The target is the ATP-binding protein of a branched-chain amino acid ABC transporter from Cyanobacteriota, or possibly one domain of it. Its site combines a proline-rich stretch near the N-terminus with neighbouring helices and loops.

Target sequence: MEVPPPPSITPRQMNLLRVVASMAWSDGELATEEVNVMLDQFSRLFAKQEQQQQELQQELRDYLMQNIPLEELIPKLETQPERELVLILGYEVINSSSRTPDEPKINPDEAAAYQKLLDLLNLPSEVVERLEVEMDNPSDSKAQLIETITRKLGEFIHK

Starting minibinder, 63 residues: SVLDKFVKRMKELGFSDKDIQEFRDLFNEWVKEGFLDKKKREYFSKNLDDLIRHFENYLKIKR

Backbone model:
Amino acid sequence: MEVPPPPSITPRQMNLLRVVASMAWSDGELATEEVNVMLDQFSRLFAKQEQQQQELQQELRDYLMQNIPLEELIPKLETQPERELVLILGYEVINSSSRTPDEPKINPDEAAAYQKLLDLLNLPSEVVERLEVEMDNPSDSKAQLIETITRKLGEFIHK
Amino acid sequence: SVLDKFVKRMKELGFSDKDIQEFRDLFNEWVKEGFLDKKKREYFSKNLDDLIRHFENYLKIKR
């Protein structure tokens, strides 16, 4: 009987992915198939070969499906760029969930969730104001949301 | 120490000093962040090559 090894990516990278997964999956808005697509796409951000991608995908399932509260995860974000990324992605997730044509652009539940995220991230107000200028284009579909999250994560990880 | 056992084995297997130092750093980060707890350290101290092969996969992913 084998004991599971530690992650194949760094602890810092895994903790960032845990924050993203907690935001994206804890609302229950993604079906099981959509979660599997995200795990596959995340594995492809780090691993180039299919064997490593498959192994990493299983590790991500093991580590990202734990229901760890954001209050425990967000303090592990060591840098302001990580916290900025989390605000951007959190906005994308929050605003993808329940927009109809007749509703205001921001409903009260979305505003409350966003404010809670702001409180946890503790970013300087001028940073938040700058990021908010760029936040007016919510995703039209769950597929577009997954693509946007994956792309922005990849740009951050590989820069 | 358990880490010293891994380092000795990695030298026997022909790993470079650079890779061995990277393993040391990663091992300590795994322990610090709770990804390599006491139960896991006990298991892998008896199965050195299993964790070392895992580290080789980590290197393939990183590089």

At the start, the binder's second, third and fourth helices and a connecting loop lie against the target from Val3 to Pro11. The loop also reaches target Met14, Arg18 and Tyr63, while the fourth helix extends to target Phe46, Ala47 and Gln52. All structures and binding effects here are computational predictions, with no experimental measurements behind them.

Q: What happens on mutating binder tyrosine 43 to lysine, in the third helix?

A: The modelled interface deteriorates sharply, and the starting design remains the current lead. Tyr43 rests against target Val3, whereas the variant cannot be placed reliably on the target. A flexible, charged side chain is probably a poor substitute for a ring covering that nonpolar residue.

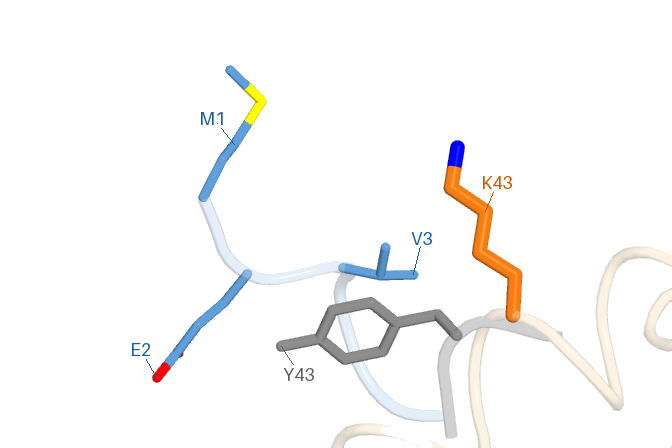
Tyrosine 43 to lysine, overlaid on the earlier pose, with the old side chain gray, the new one orange and target Met1, Glu2 and Val3 blue. Only one of the repeated predictions is pictured each time, with dashes for its possible hydrogen bonds; the text counts only contacts that most of the models share.

Q: How does phenylalanine 35 to tyrosine fare, in the loop after the binder's second helix?

A: It is predicted to be beneficial, and this variant becomes the current lead. Like phenylalanine, tyrosine nestles among target Pro7, Pro11, Met14, Arg18 and Tyr63, but it also hydrogen-bonds to Asn15 and Arg18. The added hydroxyl appears to satisfy the polar part of this pocket at no cost in packing.

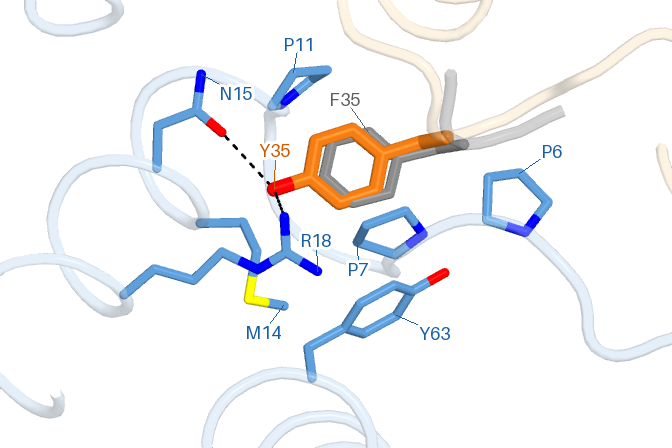
Phenylalanine 35 to tyrosine, among target Pro7, Pro11, Met14, Asn15, Arg18 and Tyr63.

Q: What about arginine 63 to aspartate, at the binder's C-terminus?

A: The mutation is predicted to be neutral and is not kept. Arginine only grazes target Lys48, while aspartate makes a backbone hydrogen bond with it. A chain end is often mobile, which may be why neither that bond nor the charge reversal matters much.

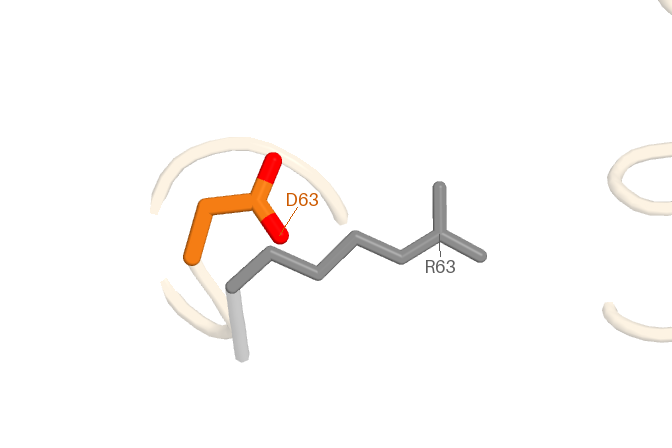
Arginine 63 to aspartate, with no target residue near enough to show.

Q: What follows from pairing lysine 40 to phenylalanine with tyrosine 43 to aspartate, both in the binder's third helix?

A: The pair is predicted to be strongly deleterious and is dropped. In the current lead, both residues touch target Val3, and Lys40 hydrogen-bonds to the backbone of target Pro4. The variant has no dependable bound arrangement. Phenylalanine's side chain cannot donate that bond, and aspartate offers little nonpolar surface, so either mutation could contribute.

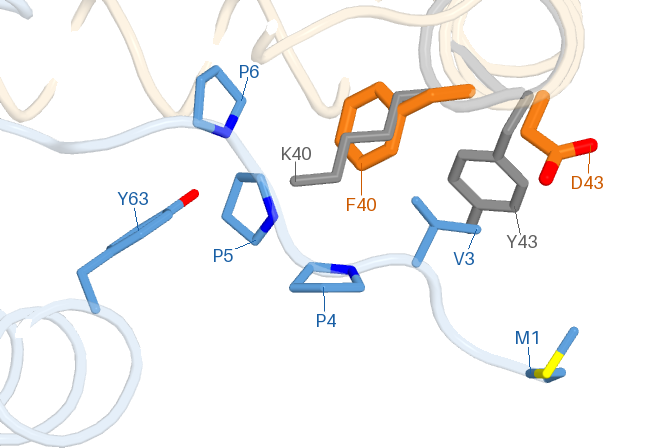
Lysine 40 to phenylalanine and tyrosine 43 to aspartate, overlaid on the earlier pose near target Val3, Pro4, Pro5 and Pro6.

Q: What is the effect of histidine 54 to proline, in the binder's fourth helix?

A: The modelled interface deteriorates severely, so histidine stays. His54 lies against target Pro5, Pro6 and Ser8 and hydrogen-bonds to the Pro6 backbone. With proline, the binder's placement becomes uncertain. Proline cannot donate a hydrogen bond and tends to kink helices, so it plausibly disturbs both the contact and its support.

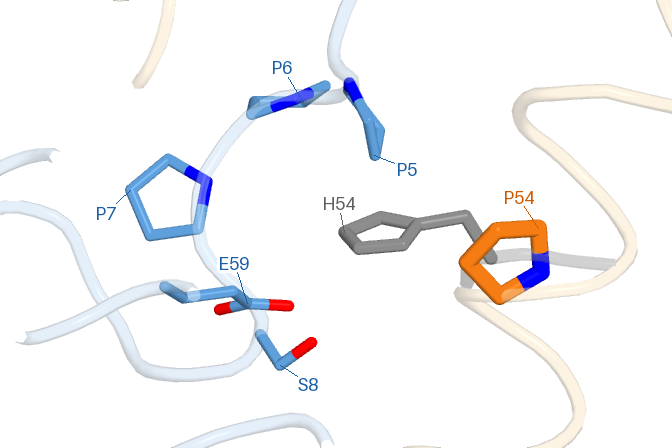
Histidine 54 to proline, overlaid on the earlier pose beside target Pro5, Pro6, Pro7 and Ser8.

Q: How does the binder respond to glutamate 33 to arginine, in its second helix?

A: This mutation is predicted to be highly deleterious and is discarded. Glu33 touches target Pro11, hydrogen-bonds to Asn15 and forms a salt bridge with Lys76, although it sits near the like-charged Glu78. No convincing complex emerges with arginine, whose positive charge may be repelled by target Lys76 and Arg12.

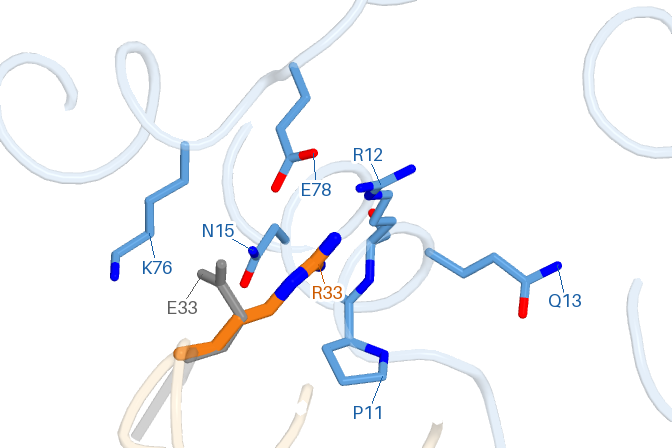
Glutamate 33 to arginine, overlaid on the earlier pose near target Pro11, Arg12, Asn15, Lys76 and Glu78.

Q: What does arginine 63 to tyrosine do at the binder's tail?

A: The modelled interface is essentially unchanged, and arginine is retained. Its glancing contact with target Lys48 gives way to a tyrosine with no consistent partner. Together with the aspartate variant, this suggests that the terminal side chain contributes little.

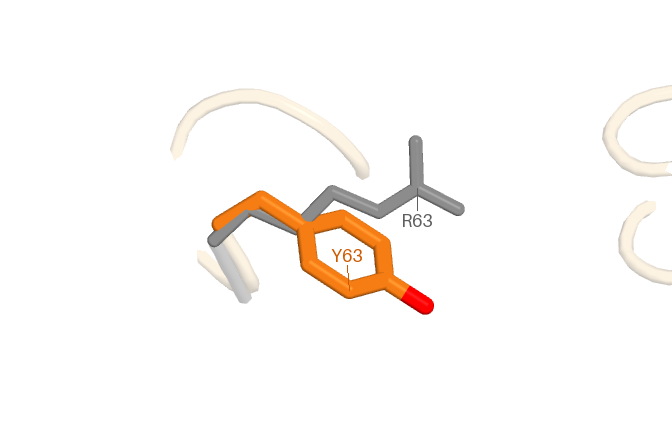
Binder arginine 63 to tyrosine, with no target residue within drawing distance.

Q: How does tyrosine 58 to tryptophan fare, in the binder's fourth helix?

A: The modelled interface deteriorates greatly, and the current lead stands. Both rings lie against target Ser8, Ile9 and Thr10, so the contacts do not explain the loss. The larger ring may simply be harder to accommodate.

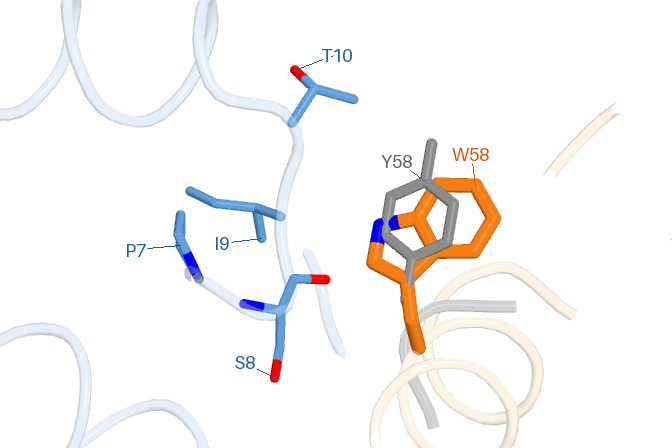
Tyrosine 58 to tryptophan, beside target Pro7, Ser8, Ile9 and Thr10.

Q: What comes of combining lysine 40 to glutamine, in the binder's third helix, with isoleucine 61 to arginine, in its fourth?

A: The combination is predicted to be deleterious and is not adopted. Gln40 preserves the contact with target Val3 and the bond to the Pro4 backbone. Ile61 sits against target Phe46, Ala47 and Gln52, whereas Arg61 leaves Phe46 and hydrogen-bonds to Ser8. Elsewhere, binder Phe44 gains contact with target Pro4, but binder Asn57 loses its bond to target Gln52 and binder Tyr58 parts from target Ile9. Lost nonpolar packing along the fourth helix is a plausible cause, though neither mutation is tested alone.

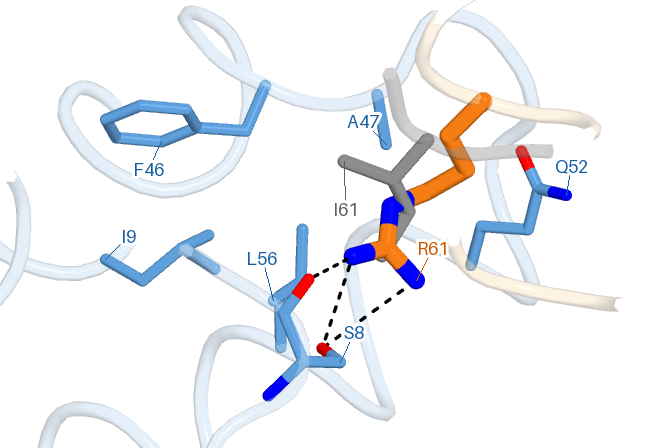
Isoleucine 61 to arginine, near target Ser8, Ile9, Phe46, Ala47 and Gln52.

Q: What about leucine 51 to phenylalanine together with tyrosine 58 to asparagine, both in the binder's fourth helix?

A: This variant is predicted to be strongly deleterious and is set aside. Leu51 touches target Pro6, and Tyr58 covers target Ser8 through Thr10, but the variant finds no reliable position. Crowding at 51, loss of the ring at 58, or both could be responsible.

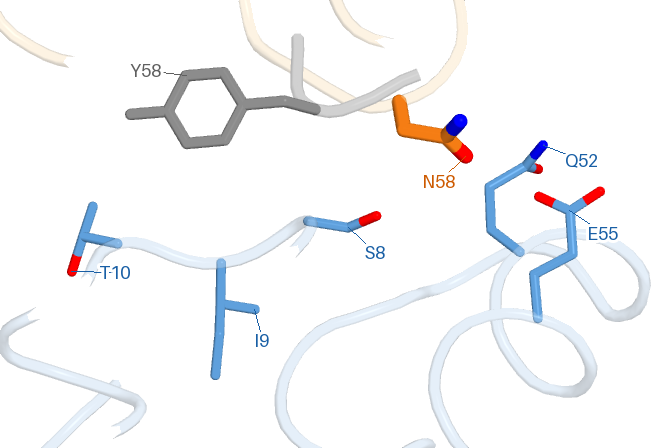
Tyrosine 58 to asparagine, overlaid on the earlier pose near target Ser8, Ile9 and Thr10.

Q: What is the effect of glutamate 33 to phenylalanine, in the binder's second helix?

A: The modelled interface improves, and Phe33 joins Tyr35 in the current lead. Glutamate's bond to target Asn15 and salt bridge with Lys76 disappear, but the ring lies against target Pro11, Arg12, Lys76 and Glu78. Binder His54 also gains a bond to the target Pro7 backbone, while binder Lys32 comes near the like-charged target Arg12. Long charged side chains have nonpolar stems, and covering these while relieving repulsion from Glu78 probably outweighs the lost polar contacts.

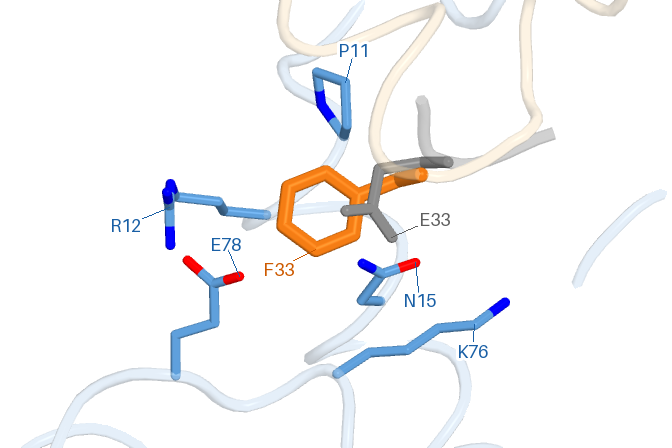
Glutamate 33 to phenylalanine, among target Pro11, Arg12, Asn15, Lys76 and Glu78.

Q: What happens with phenylalanine 44 to tyrosine, in the binder's third helix, plus tyrosine 58 to phenylalanine, in its fourth?

A: Together they are predicted to be beneficial, and both enter the current lead. Tyr44 keeps the contact with target Pro5 and adds a hydrogen bond to the Val3 backbone. Phe58 covers target Ser8, Ile9 and Thr10, where Tyr58 in the preceding design touches only Ile9 and Thr10. The new bond, a better seated ring, or both may account for the gain.

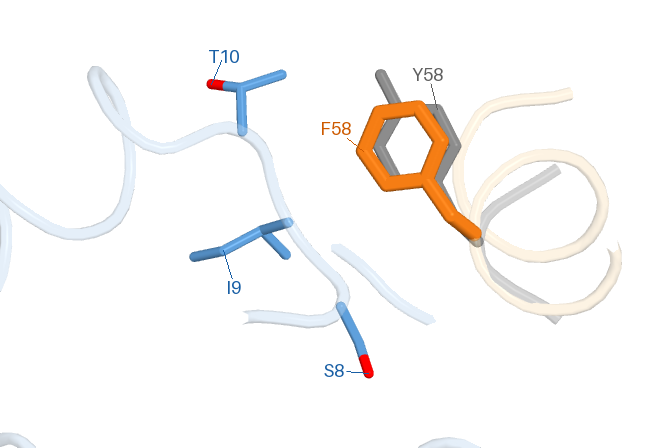
Tyrosine 58 to phenylalanine, beside target Ser8, Ile9 and Thr10.

Q: How does histidine 54 to glutamine fare, in the binder's fourth helix?

A: It is predicted to be neutral, and histidine remains. Glutamine still touches target Pro5 and Ser8 and bonds to the Pro6 backbone. It gives up packing against Pro6 and the bond to Pro7, but gains a bond to target Glu59. Meanwhile, binder Trp30 bonds to the target Pro7 backbone and binder Ile61 reaches target Ser8. These exchanges seem to balance, and glutamine, unlike proline, is a donor that suits a helix.

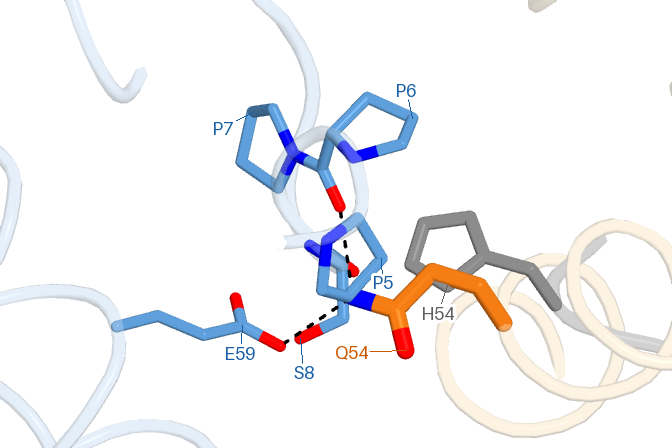
Histidine 54 to glutamine, near target Pro5, Pro6, Pro7, Ser8 and Glu59.

Q: What does isoleucine 61 to glutamate do, late in the binder's fourth helix?

A: The modelled interface deteriorates markedly, so isoleucine is kept. Ile61 sits against target Phe46, Ala47 and Gln52, which glutamate only skims. Farther away, binder Tyr35 loses its bond to target Asn15, and binder Phe33 trades contact with target Glu78 for Asn15. A carboxylate probably suits this largely nonpolar patch poorly, and may let the binder shift.

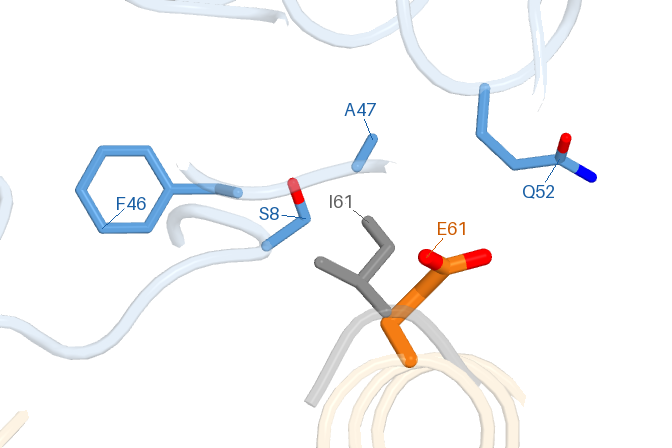
Isoleucine 61 to glutamate, near target Ser8, Phe46, Ala47 and Gln52.

Q: What about lysine 60 to alanine, in the same binder helix?

A: The modelled interface holds about level, and the mutation is not carried forward. Lysine leans on target Gln52, which alanine scarcely reaches, so this contact appears dispensable.

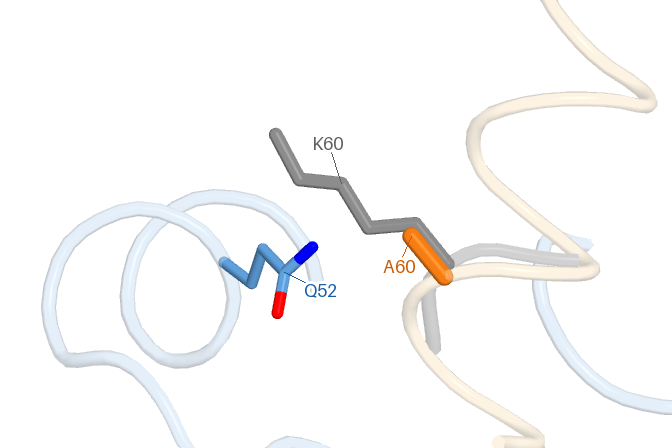
Lysine 60 to alanine, beside target Gln52.

Q: How does the binder respond to tryptophan 30 to tyrosine, in its second helix?

A: The mutation is predicted to be severely deleterious, and tryptophan stays. Trp30 spans target Pro6 and Pro11, while the variant cannot be positioned with any certainty. Proline rings stack well on aromatic faces, and tyrosine may be too small to bridge these residues.

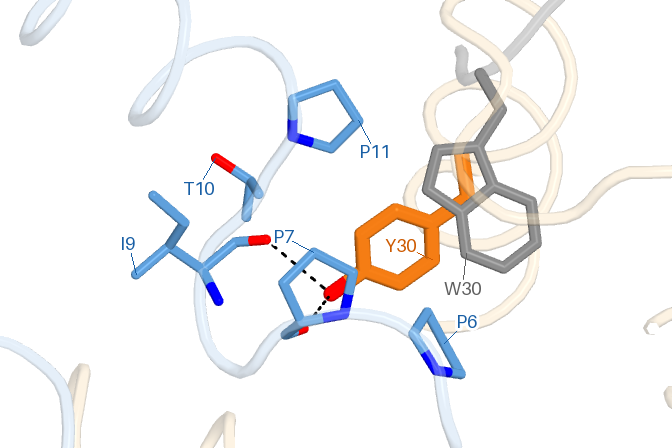
Tryptophan 30 to tyrosine, overlaid on the earlier pose near target Pro6, Pro7 and Pro11.

The best design overall carries glutamate 33 to phenylalanine, phenylalanine 35 to tyrosine, phenylalanine 44 to tyrosine and tyrosine 58 to phenylalanine. Its interface is modelled with confidence and is predicted to be far better than the starting one.

Final sequence: SVLDKFVKRMKELGFSDKDIQEFRDLFNEWVKFGYLDKKKREYYSKNLDDLIRHFENFLKIKR

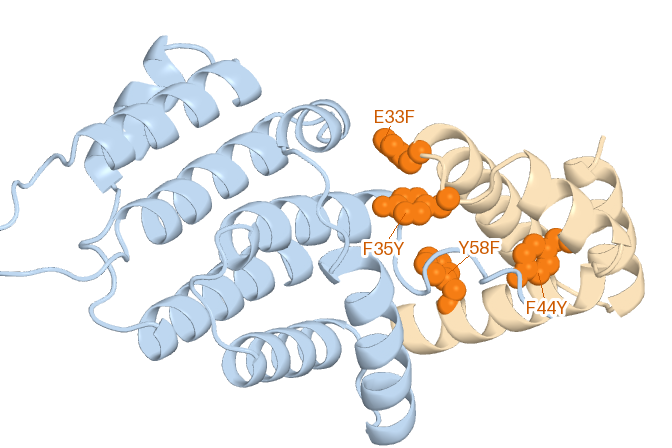
The whole final complex, with the target pale blue, the binder pale orange and the side chains that differ from the start as orange spheres.

For this target, the predictions favor a binder that lines the proline-rich stretch with aromatic and nonpolar side chains while donating hydrogen bonds to its backbone. On the binder, that means the broad ring of Trp30 across target Pro6 and Pro11, Tyr43 against target Val3, and a helix-compatible donor, histidine or glutamine, at 54. Lys40 and Leu51 also line this stretch, though neither is varied alone. Tyr35 is favored for combining packing with bonds to target Asn15 and Arg18, and Phe33 for laying an uncharged ring among charged target residues. Tyr44 and Phe58 are favored as a pair, and nonpolar Ile61 suits the patch at target Phe46 and Ala47.

The predictions argue against lysine at binder position 43, arginine at 33, glutamate at 61, proline at 54, tyrosine at 30 and tryptophan at 58, so ring size and charge both need matching to the spot. Binder positions 60 and 63 appear tolerant, with little to gain or lose from the mutations tried.